# Side-chain substitutions in a minibinder against an AfsR/SARP regulator

The target is an AfsR/SARP family transcriptional regulator from Mycobacterium ulcerans, possibly a single domain of it. The site is a largely helical surface with both nonpolar and charged side chains, and the binder is an 83-residue, three-helix protein.

Target sequence: GRPYSAINELEELATEHPYHEPLWVPLITAYYVAERQLDALNACRQLTRSLAEDLGIAPGPTIRALQEQILRQEPPNVTEAAQLHAHRTIAALQKL

Starting binder: MSRRERRRQRRISADLDRVAQIVLEVLANPHPTAPELLRKARRYSRTLNRLARLEGREPRPFDEEGTRALIAEFIAWRDARAA

The predicted pose of the binder on its target:
Amino acid sequence: GRPYSAINELEELATEHPYHEPLWVPLITAYYVAERQLDALNACRQLTRSLAEDLGIAPGPTIRALQEQILRQEPPNVTEAAQLHAHRTIAALQKL
Amino acid sequence: MSRRERRRQRRISADLDRVAQIVLEVLANPHPTAPELLRKARRYSRTLNRLARLEGREPRPFDEEGTRALIAEFIAWRDARAA
Repeated sequence: GRPYSAINELEELATEHPYHEPLWVPLITAYYVAERQLDALNACRQLTRSLAEDLGIAPGPTIRALQEQILRQEPPNVTEAAQLHAHRTIAALQKL
Repeated sequence: MSRRERRRQRRISADLDRVAQIVLEVLANPHPTAPELLRKARRYSRTLNRLARLEGREPRPFDEEGTRALIAEFIAWRDARAA
């Protein structure tokens, strides 16, 4: 069957559109709210590297703010219930 | 780049933004209901299929049964924690 996770689909879309920063925002946020901080930081670094190497630009303000939030270990801007929703969704899709 | 290609790229960009927005809305919702999640999943699927057509790829049929199963599993997990 095909994956039902928005994260898997966002990963595929970000692969096809690596410079479309609005796609990376929900992807990085989903990693962070699921307590996958290393995955969230790695995604930020990958985007930053791709923008710098391929286009010679830095990430926009939304990505920079998100990366700073993660580095400071601030609570995500979502409720605890939403954090658990993301975690459970990721776990369920890993079985596919 | 032609005028037609610029219009196509603008439509692709808009649908990518819409996909991203739908996911952010789900992540930000503290207590979604099953009908809410299903409605957003349908909109998400329609947007992805429009994007696929714009990019010359085959659309994917919406797997409503699979989506309802995932939503039911999530709701059951949430309810067990609340007990």

All structures and effects on binding are computed estimates, not measurements. Each trial is compared with the template, the best design up to that point. Substituted residues always belong to the binder.

## 1. Leu51→Phe/Glu55→Asp

In binder helix 2, Leu51 grazes target Leu13, while Glu55 hydrogen-bonds to target His17 near the like-charged Glu16. Carrying both substitutions, the binder is probably far weaker than the template. No reliable complex emerges. Phenylalanine may be too bulky, and aspartate keeps the negative charge with less reach.

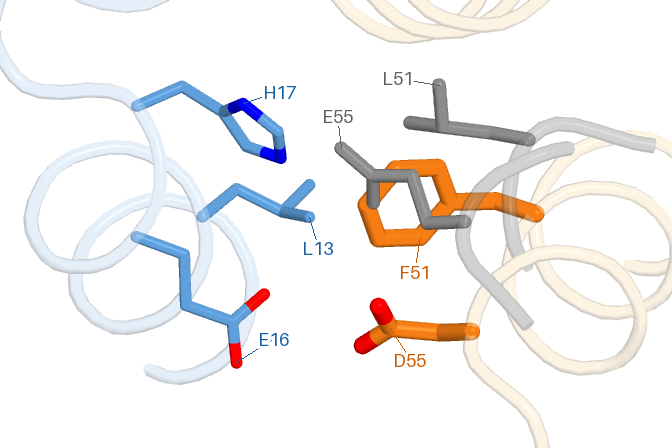
Leu51→Phe/Glu55→Asp beside target Leu13, Glu16 and His17, with old side chains gray, new ones orange and target residues blue. Dashes in these pictures mark polar contacts in a single prediction; the text counts only contacts that most of the models share.

## 2. Ile12→Met/Val23→Leu

In helix 1, Ile12 brushes target His17, and Val23 rests against target Leu10 and Pro26. If these substitutions are made, the binder is predicted to bind much worse. Its placement becomes uncertain. Leucine may overfill a space suited to valine, although Met12 could also be responsible.

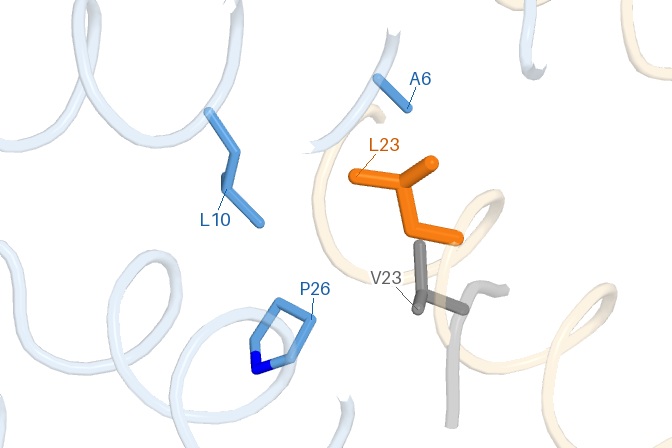
Val23→Leu with target Ala6, Leu10 and Pro26.

## 3. Phe74→Tyr/Trp77→Tyr

In helix 3, Phe74 contacts target His85 and Arg88, and Trp77 contacts target Leu84 and Arg88. For this variant, binding probably improves, and it becomes the template. The binder repositions, with Tyr74 against target Ala86 and Ile90 and Tyr77 just reaching target Ala82. The gain may reflect the new placement more than either side chain.

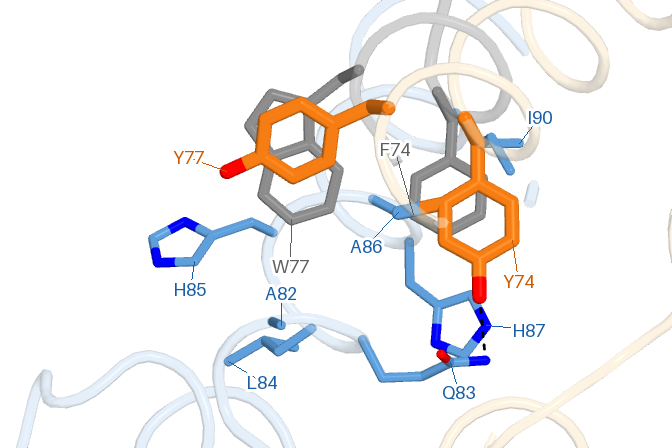
Phe74→Tyr/Trp77→Tyr along the target stretch from Ala82 to Ile90.

## 4. Leu24→Tyr/Arg78→Gln

Leu24 in helix 1 lies against target Val25 and Pro26; Arg78 in helix 3 has no stable partner on the target. The pair likely makes a far looser binder. The binder moves, Tyr24 only skims target Pro26 and Thr29, and Gln78 remains unengaged. The ring probably fits this nonpolar patch less well than leucine.

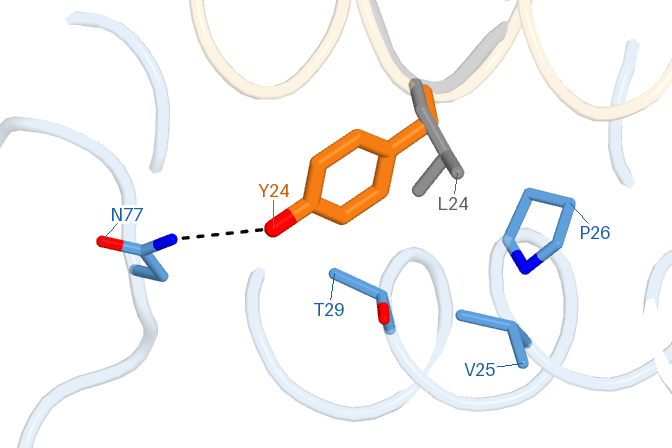
Leu24→Tyr with target Val25, Pro26 and Thr29.

## 5. Ala20→Phe/Glu73→Arg

Ala20 in helix 1 sits against target Pro26, while Glu73 in helix 3 makes no lasting target contact. With these substitutions, the binder is probably much weaker. No dependable binding arrangement is found. A ring in place of a methyl group plausibly holds helix 1 off the target.

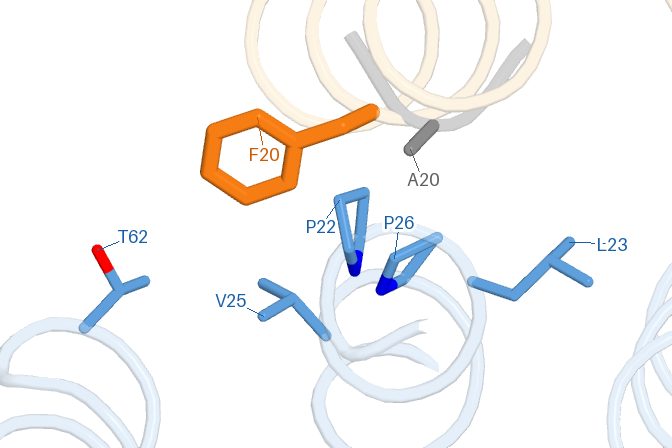
Ala20→Phe among target Pro22, Leu23, Val25 and Pro26.

## 6. Glu55→Lys/Leu70→Glu

Glu55 still hydrogen-bonds to target His17 beside target Glu16, and Leu70 in helix 3 touches target Leu93. Once both are replaced, the binder is expected to bind better, and the variant becomes the template.

Lys55 forms a salt bridge with target Glu16 and both hydrogen-bonds to and leans on target His17. Glu70 meets target Ala92 and pairs with target Lys95. The binder shifts, bringing its Pro30 onto target Ala82. Turning repulsion into attraction at position 55 is a plausible cause, though neither substitution is tested alone.

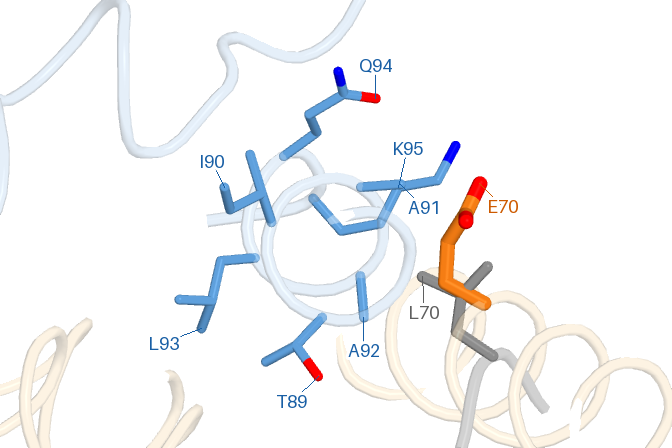
Leu70→Glu near target Ala92, Leu93 and Lys95.

## 7. Tyr74→Phe/Tyr77→Trp

Tyr74 now hydrogen-bonds to target His85 and contacts target Arg88, while Tyr77 lies against target Leu84 and Arg88. With the original aromatics restored, binding probably persists unchanged, so the tyrosines stay. Phe74 contacts target His85, Arg88 and Thr89, and Trp77 contacts target Leu84, His85 and Arg88. The hydrogen bond appears dispensable in this placement.

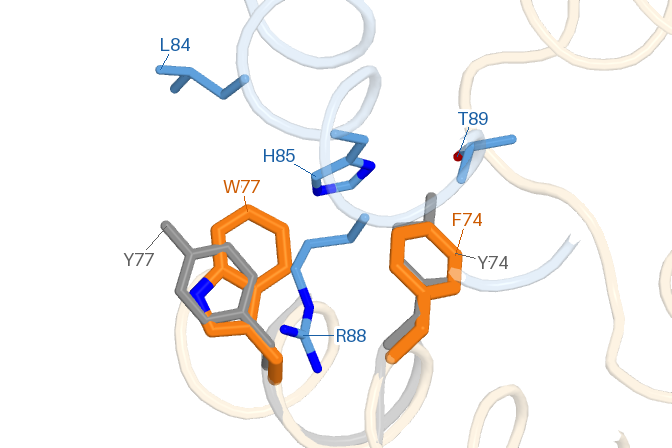
Tyr74→Phe/Tyr77→Trp with target Leu84, His85, Arg88 and Thr89.

## 8. Arg60→Val/Glu70→Lys

Loop residue Arg60 touches target Tyr4 and pairs with target Glu9; Glu70 contacts target Ala92 and pairs with Lys95. These substitutions likely leave the binder neither tighter nor looser, and the template stands. Val60 grazes target Lys95, Lys70 meets target Ala92 and Gln94, and binder Leu48 leaves target Glu9. Neither lost salt bridge seems essential, perhaps because water competes for such pairs.

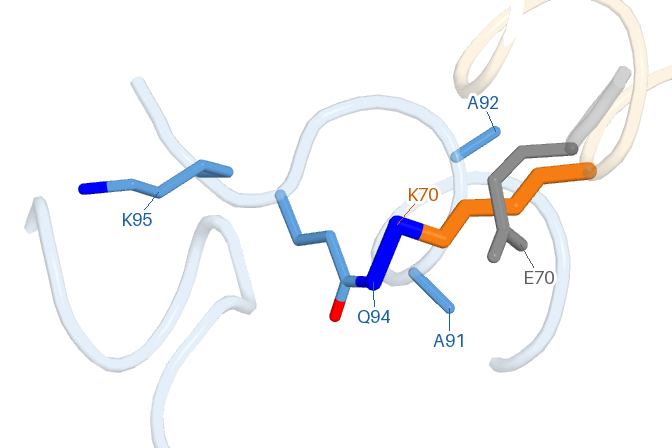
Glu70→Lys with target Ala92, Gln94 and Lys95.

## 9. Ile12→Thr/Tyr44→Ile

Ile12 lightly touches target His17, and Tyr44 in helix 2 rests on target Leu96. Carrying this pair, the binder is probably far weaker. Thr12 keeps the marginal contact, but Ile44 finds no steady partner. The binder shifts, gaining contacts with target Leu13 and His85 while losing others with Ala82, Thr89 and Lys95. Isoleucine may be too short to reach the target.

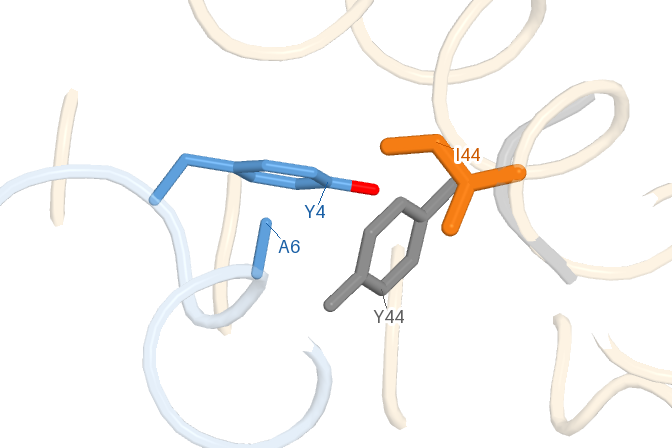
Tyr44→Ile near target Tyr4 and Ala6, with the template superimposed on the variant's model.

## 10. Leu16→Ala/Gly66→Trp

Leu16 in helix 1 nestles among target Leu13, His17, His20 and Leu23, and Gly66 in helix 3 skims target Lys95. If both are substituted, predicted binding is much worse. Trp66 lies against target Lys95, but Ala16 loses both histidines. Binder Lys55 also releases target His17, and binder Arg60 releases target Glu9. Despite new contacts elsewhere, alanine probably leaves the pocket underfilled.

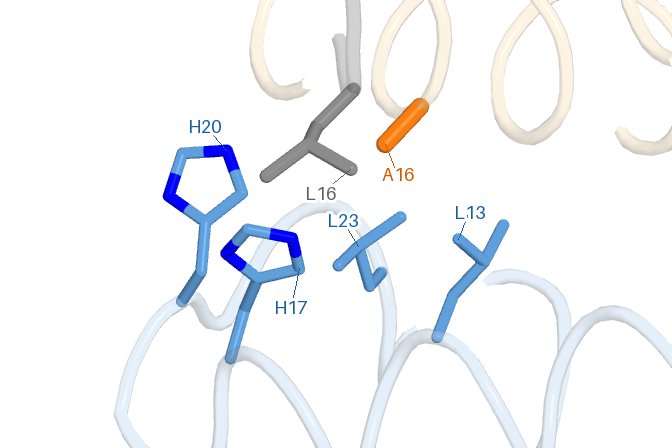
Leu16→Ala with target Leu13, His17, His20 and Leu23.

## 11. Leu24→Arg/Leu37→Glu

Leu24 contacts target Val25 and Pro26, while Leu37 in helix 2 grazes target Thr89. For this variant, binding probably deteriorates. Arg24 keeps both contacts and Glu37 brushes target Tyr4. The binder moves, gaining helix 1 contacts but losing the hydrogen bond from its Tyr74 to target His85. Arginine's stem may partly imitate leucine, while its charge suits the patch poorly.

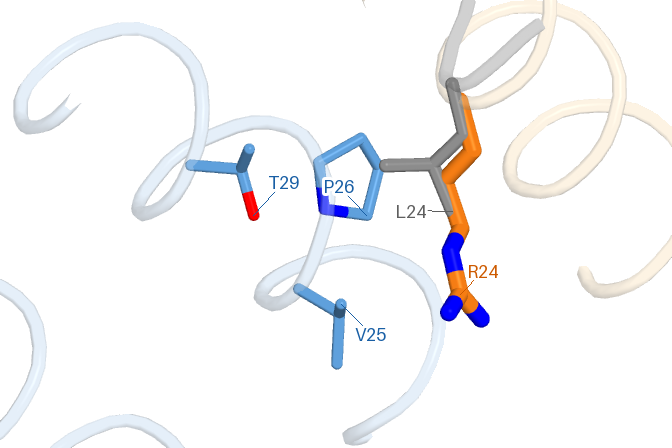
Leu24→Arg with target Val25, Pro26 and Thr29.

## 12. Glu70→Asp/Tyr77→Phe

Glu70 touches target Ala92 and pairs with Lys95; Tyr77 touches target Leu84 and Arg88. The substitutions likely leave binding about as tight, and are not retained. Asp70 keeps contact with target Lys95 without the salt bridge, and Phe77 keeps only target Arg88. Both positions appear tolerant.

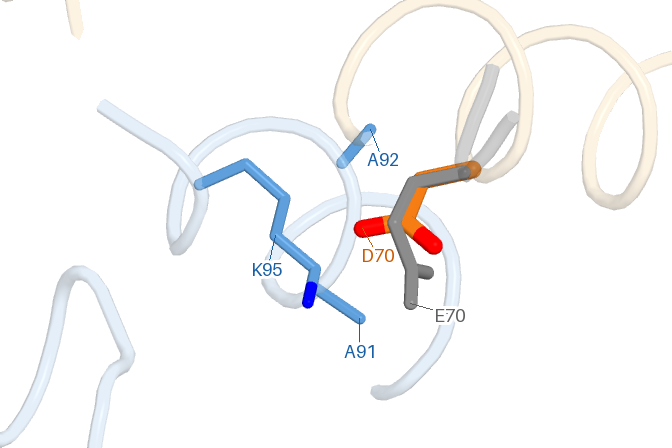
Glu70→Asp with target Ala91, Ala92 and Lys95.

## 13. Pro30→Gly/Glu70→Met

Loop residue Pro30 rests on target Ala82, and Glu70 engages target Ala92 and Lys95. With this pair, the binder is probably weaker. Gly30 loses its contact, Met70 keeps both neighbors without charge pairing, and binder Arg60 parts from target Glu9. Because position 70 tolerates lysine and aspartate, a more flexible loop at Gly30 is the likelier cause.

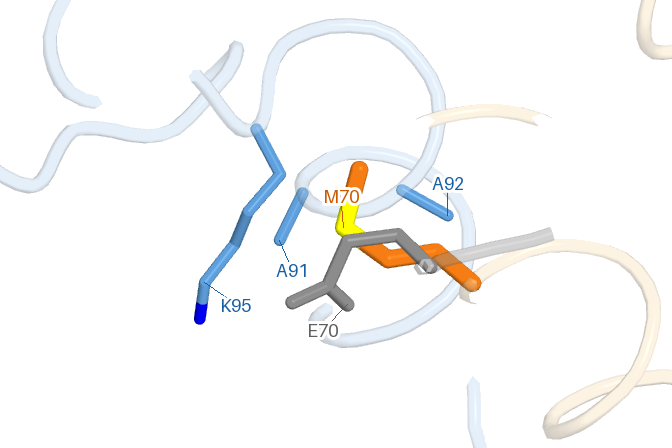
Glu70→Met with target Ala91, Ala92 and Lys95.

## 14. Val19→Lys/Arg81→Lys

Val19 in helix 1 skims target Leu10 and Leu13; Arg81 in helix 3 pairs with target Glu80 and touches Leu84. If both become lysine, the binder is expected to bind much worse. Lys19 presses against target Leu13, Lys81 disengages, and helix 2 contacts rearrange. Placing a charge beside leucines and losing the Arg81 salt bridge may both contribute.

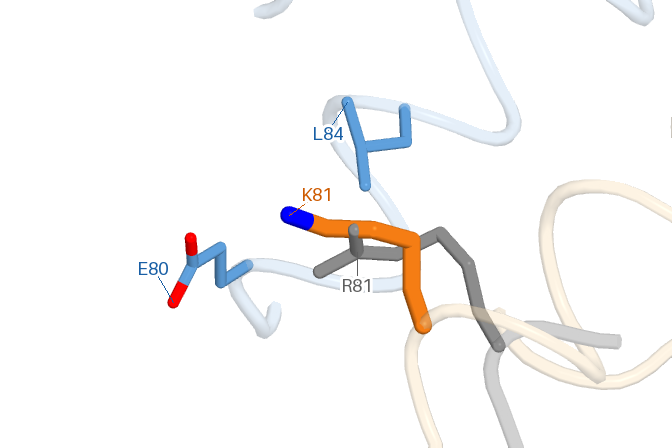
Arg81→Lys with target Glu80 and Leu84.

## 15. Ala20→Tyr/Leu24→Trp

Ala20 and Leu24 both contact target Pro26, with Leu24 also reaching target Val25. For this variant, binding probably deteriorates sharply. The complex cannot be modelled reliably. As in trials 4 and 5, aromatic rings seem too large for this close approach.

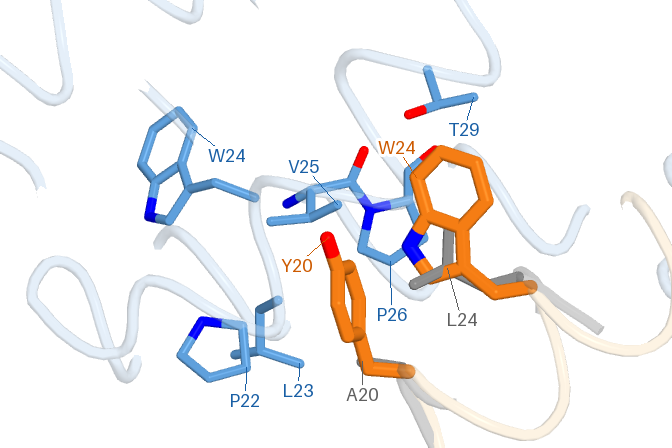
Ala20→Tyr/Leu24→Trp near target Pro22, Val25 and Pro26, with the variant superimposed on the template's pose.

## 16. Ile12→Ser/Leu16→Glu

Ile12 brushes target His17, and Leu16 occupies the pocket between target Leu13, His17, His20 and Leu23. The pair likely makes a far looser binder. No trustworthy placement results. Glutamate would bury a charge in the pocket, near the target's own Glu16, although Ser12 may share the blame.

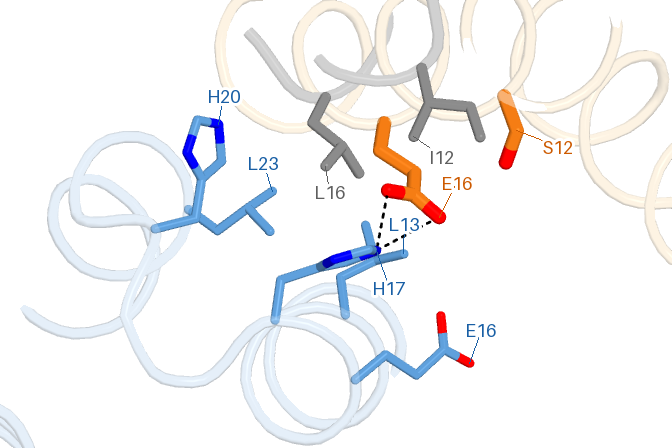
Ile12→Ser/Leu16→Glu with target Leu13, Glu16, His17, His20 and Leu23.

## 17. Ala41→Ser/Tyr44→Arg

Ala41 and Tyr44 in helix 2 both touch target Leu96. Carrying these substitutions, the binder is probably stronger, and the variant becomes the template.

Ser41 has no stable target contact, whereas Arg44 lies against target Ala6 and forms a salt bridge with Glu9, which binder Arg60 relinquishes. The binder shifts: its Leu24 gains target Ala82 and His85, its Glu70 hydrogen-bonds to the backbone of target Ser5, and its Val26 and Pro30 lose contacts. Arginine's reach and charge plausibly explain the gain, though Ser41 is not tested separately.

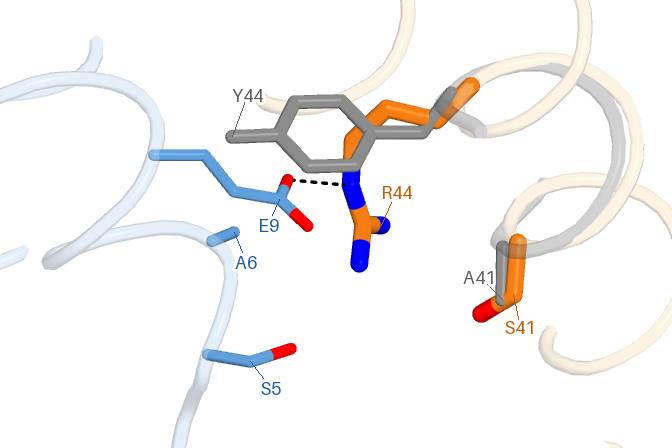
Ala41→Ser/Tyr44→Arg near target Ser5, Ala6 and Glu9, with the template superimposed on the variant's model.

## The resulting design and the target's preferences

The best design overall combines Ala41→Ser/Tyr44→Arg/Glu55→Lys/Leu70→Glu/Phe74→Tyr/Trp77→Tyr. It is predicted to bind far better than the starting binder, with a confidently modelled interface.

Final binder: MSRRERRRQRRISADLDRVAQIVLEVLANPHPTAPELLRKSRRRSRTLNRLARLKGREPRPFDEEGTRAEIAEYIAYRDARAA

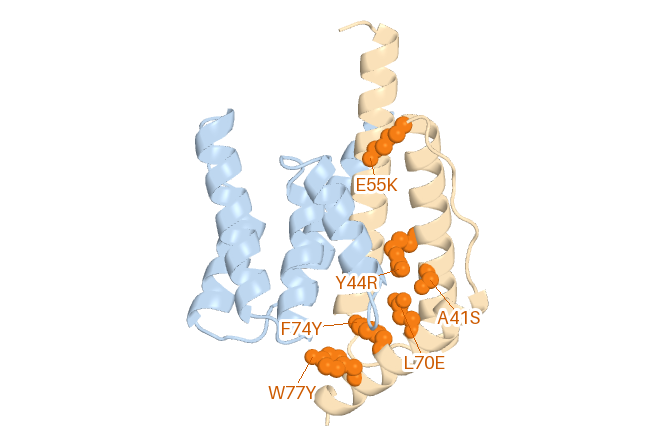
The final complex, with the target pale blue, the binder pale orange and side chains that differ from the start as orange spheres.

Since every substitution is tested in a pair, single-position preferences are inferences. The predictions favor a compact, aliphatic face on binder helix 1: Leu16 in the pocket at target Leu13, His17, His20 and Leu23, with Ala20, Val23 and Leu24 around target Pro26. Unvaried Leu27 extends this face to target Thr29, Ala30 and Val33.

Beside this core, they favor long, positive side chains, with binder Arg44 facing target Glu9, and binder Lys55 and Arg57 facing target Glu16. Helix 3 changes partners between models and appears more forgiving, accepting either charge at position 70 and different aromatics at 74 and 77. Its Arg81, finally paired with target Glu35, seems worth keeping.

The predictions disfavor rings at binder positions 20 and 24, extra bulk at 23, a small residue at 16, charges at 16, 19 or 24, an acid at 55 and glycine at 30. Replacing Ile12 also warrants caution: every variant doing so is predicted to bind far worse, which its marginal contact does not explain.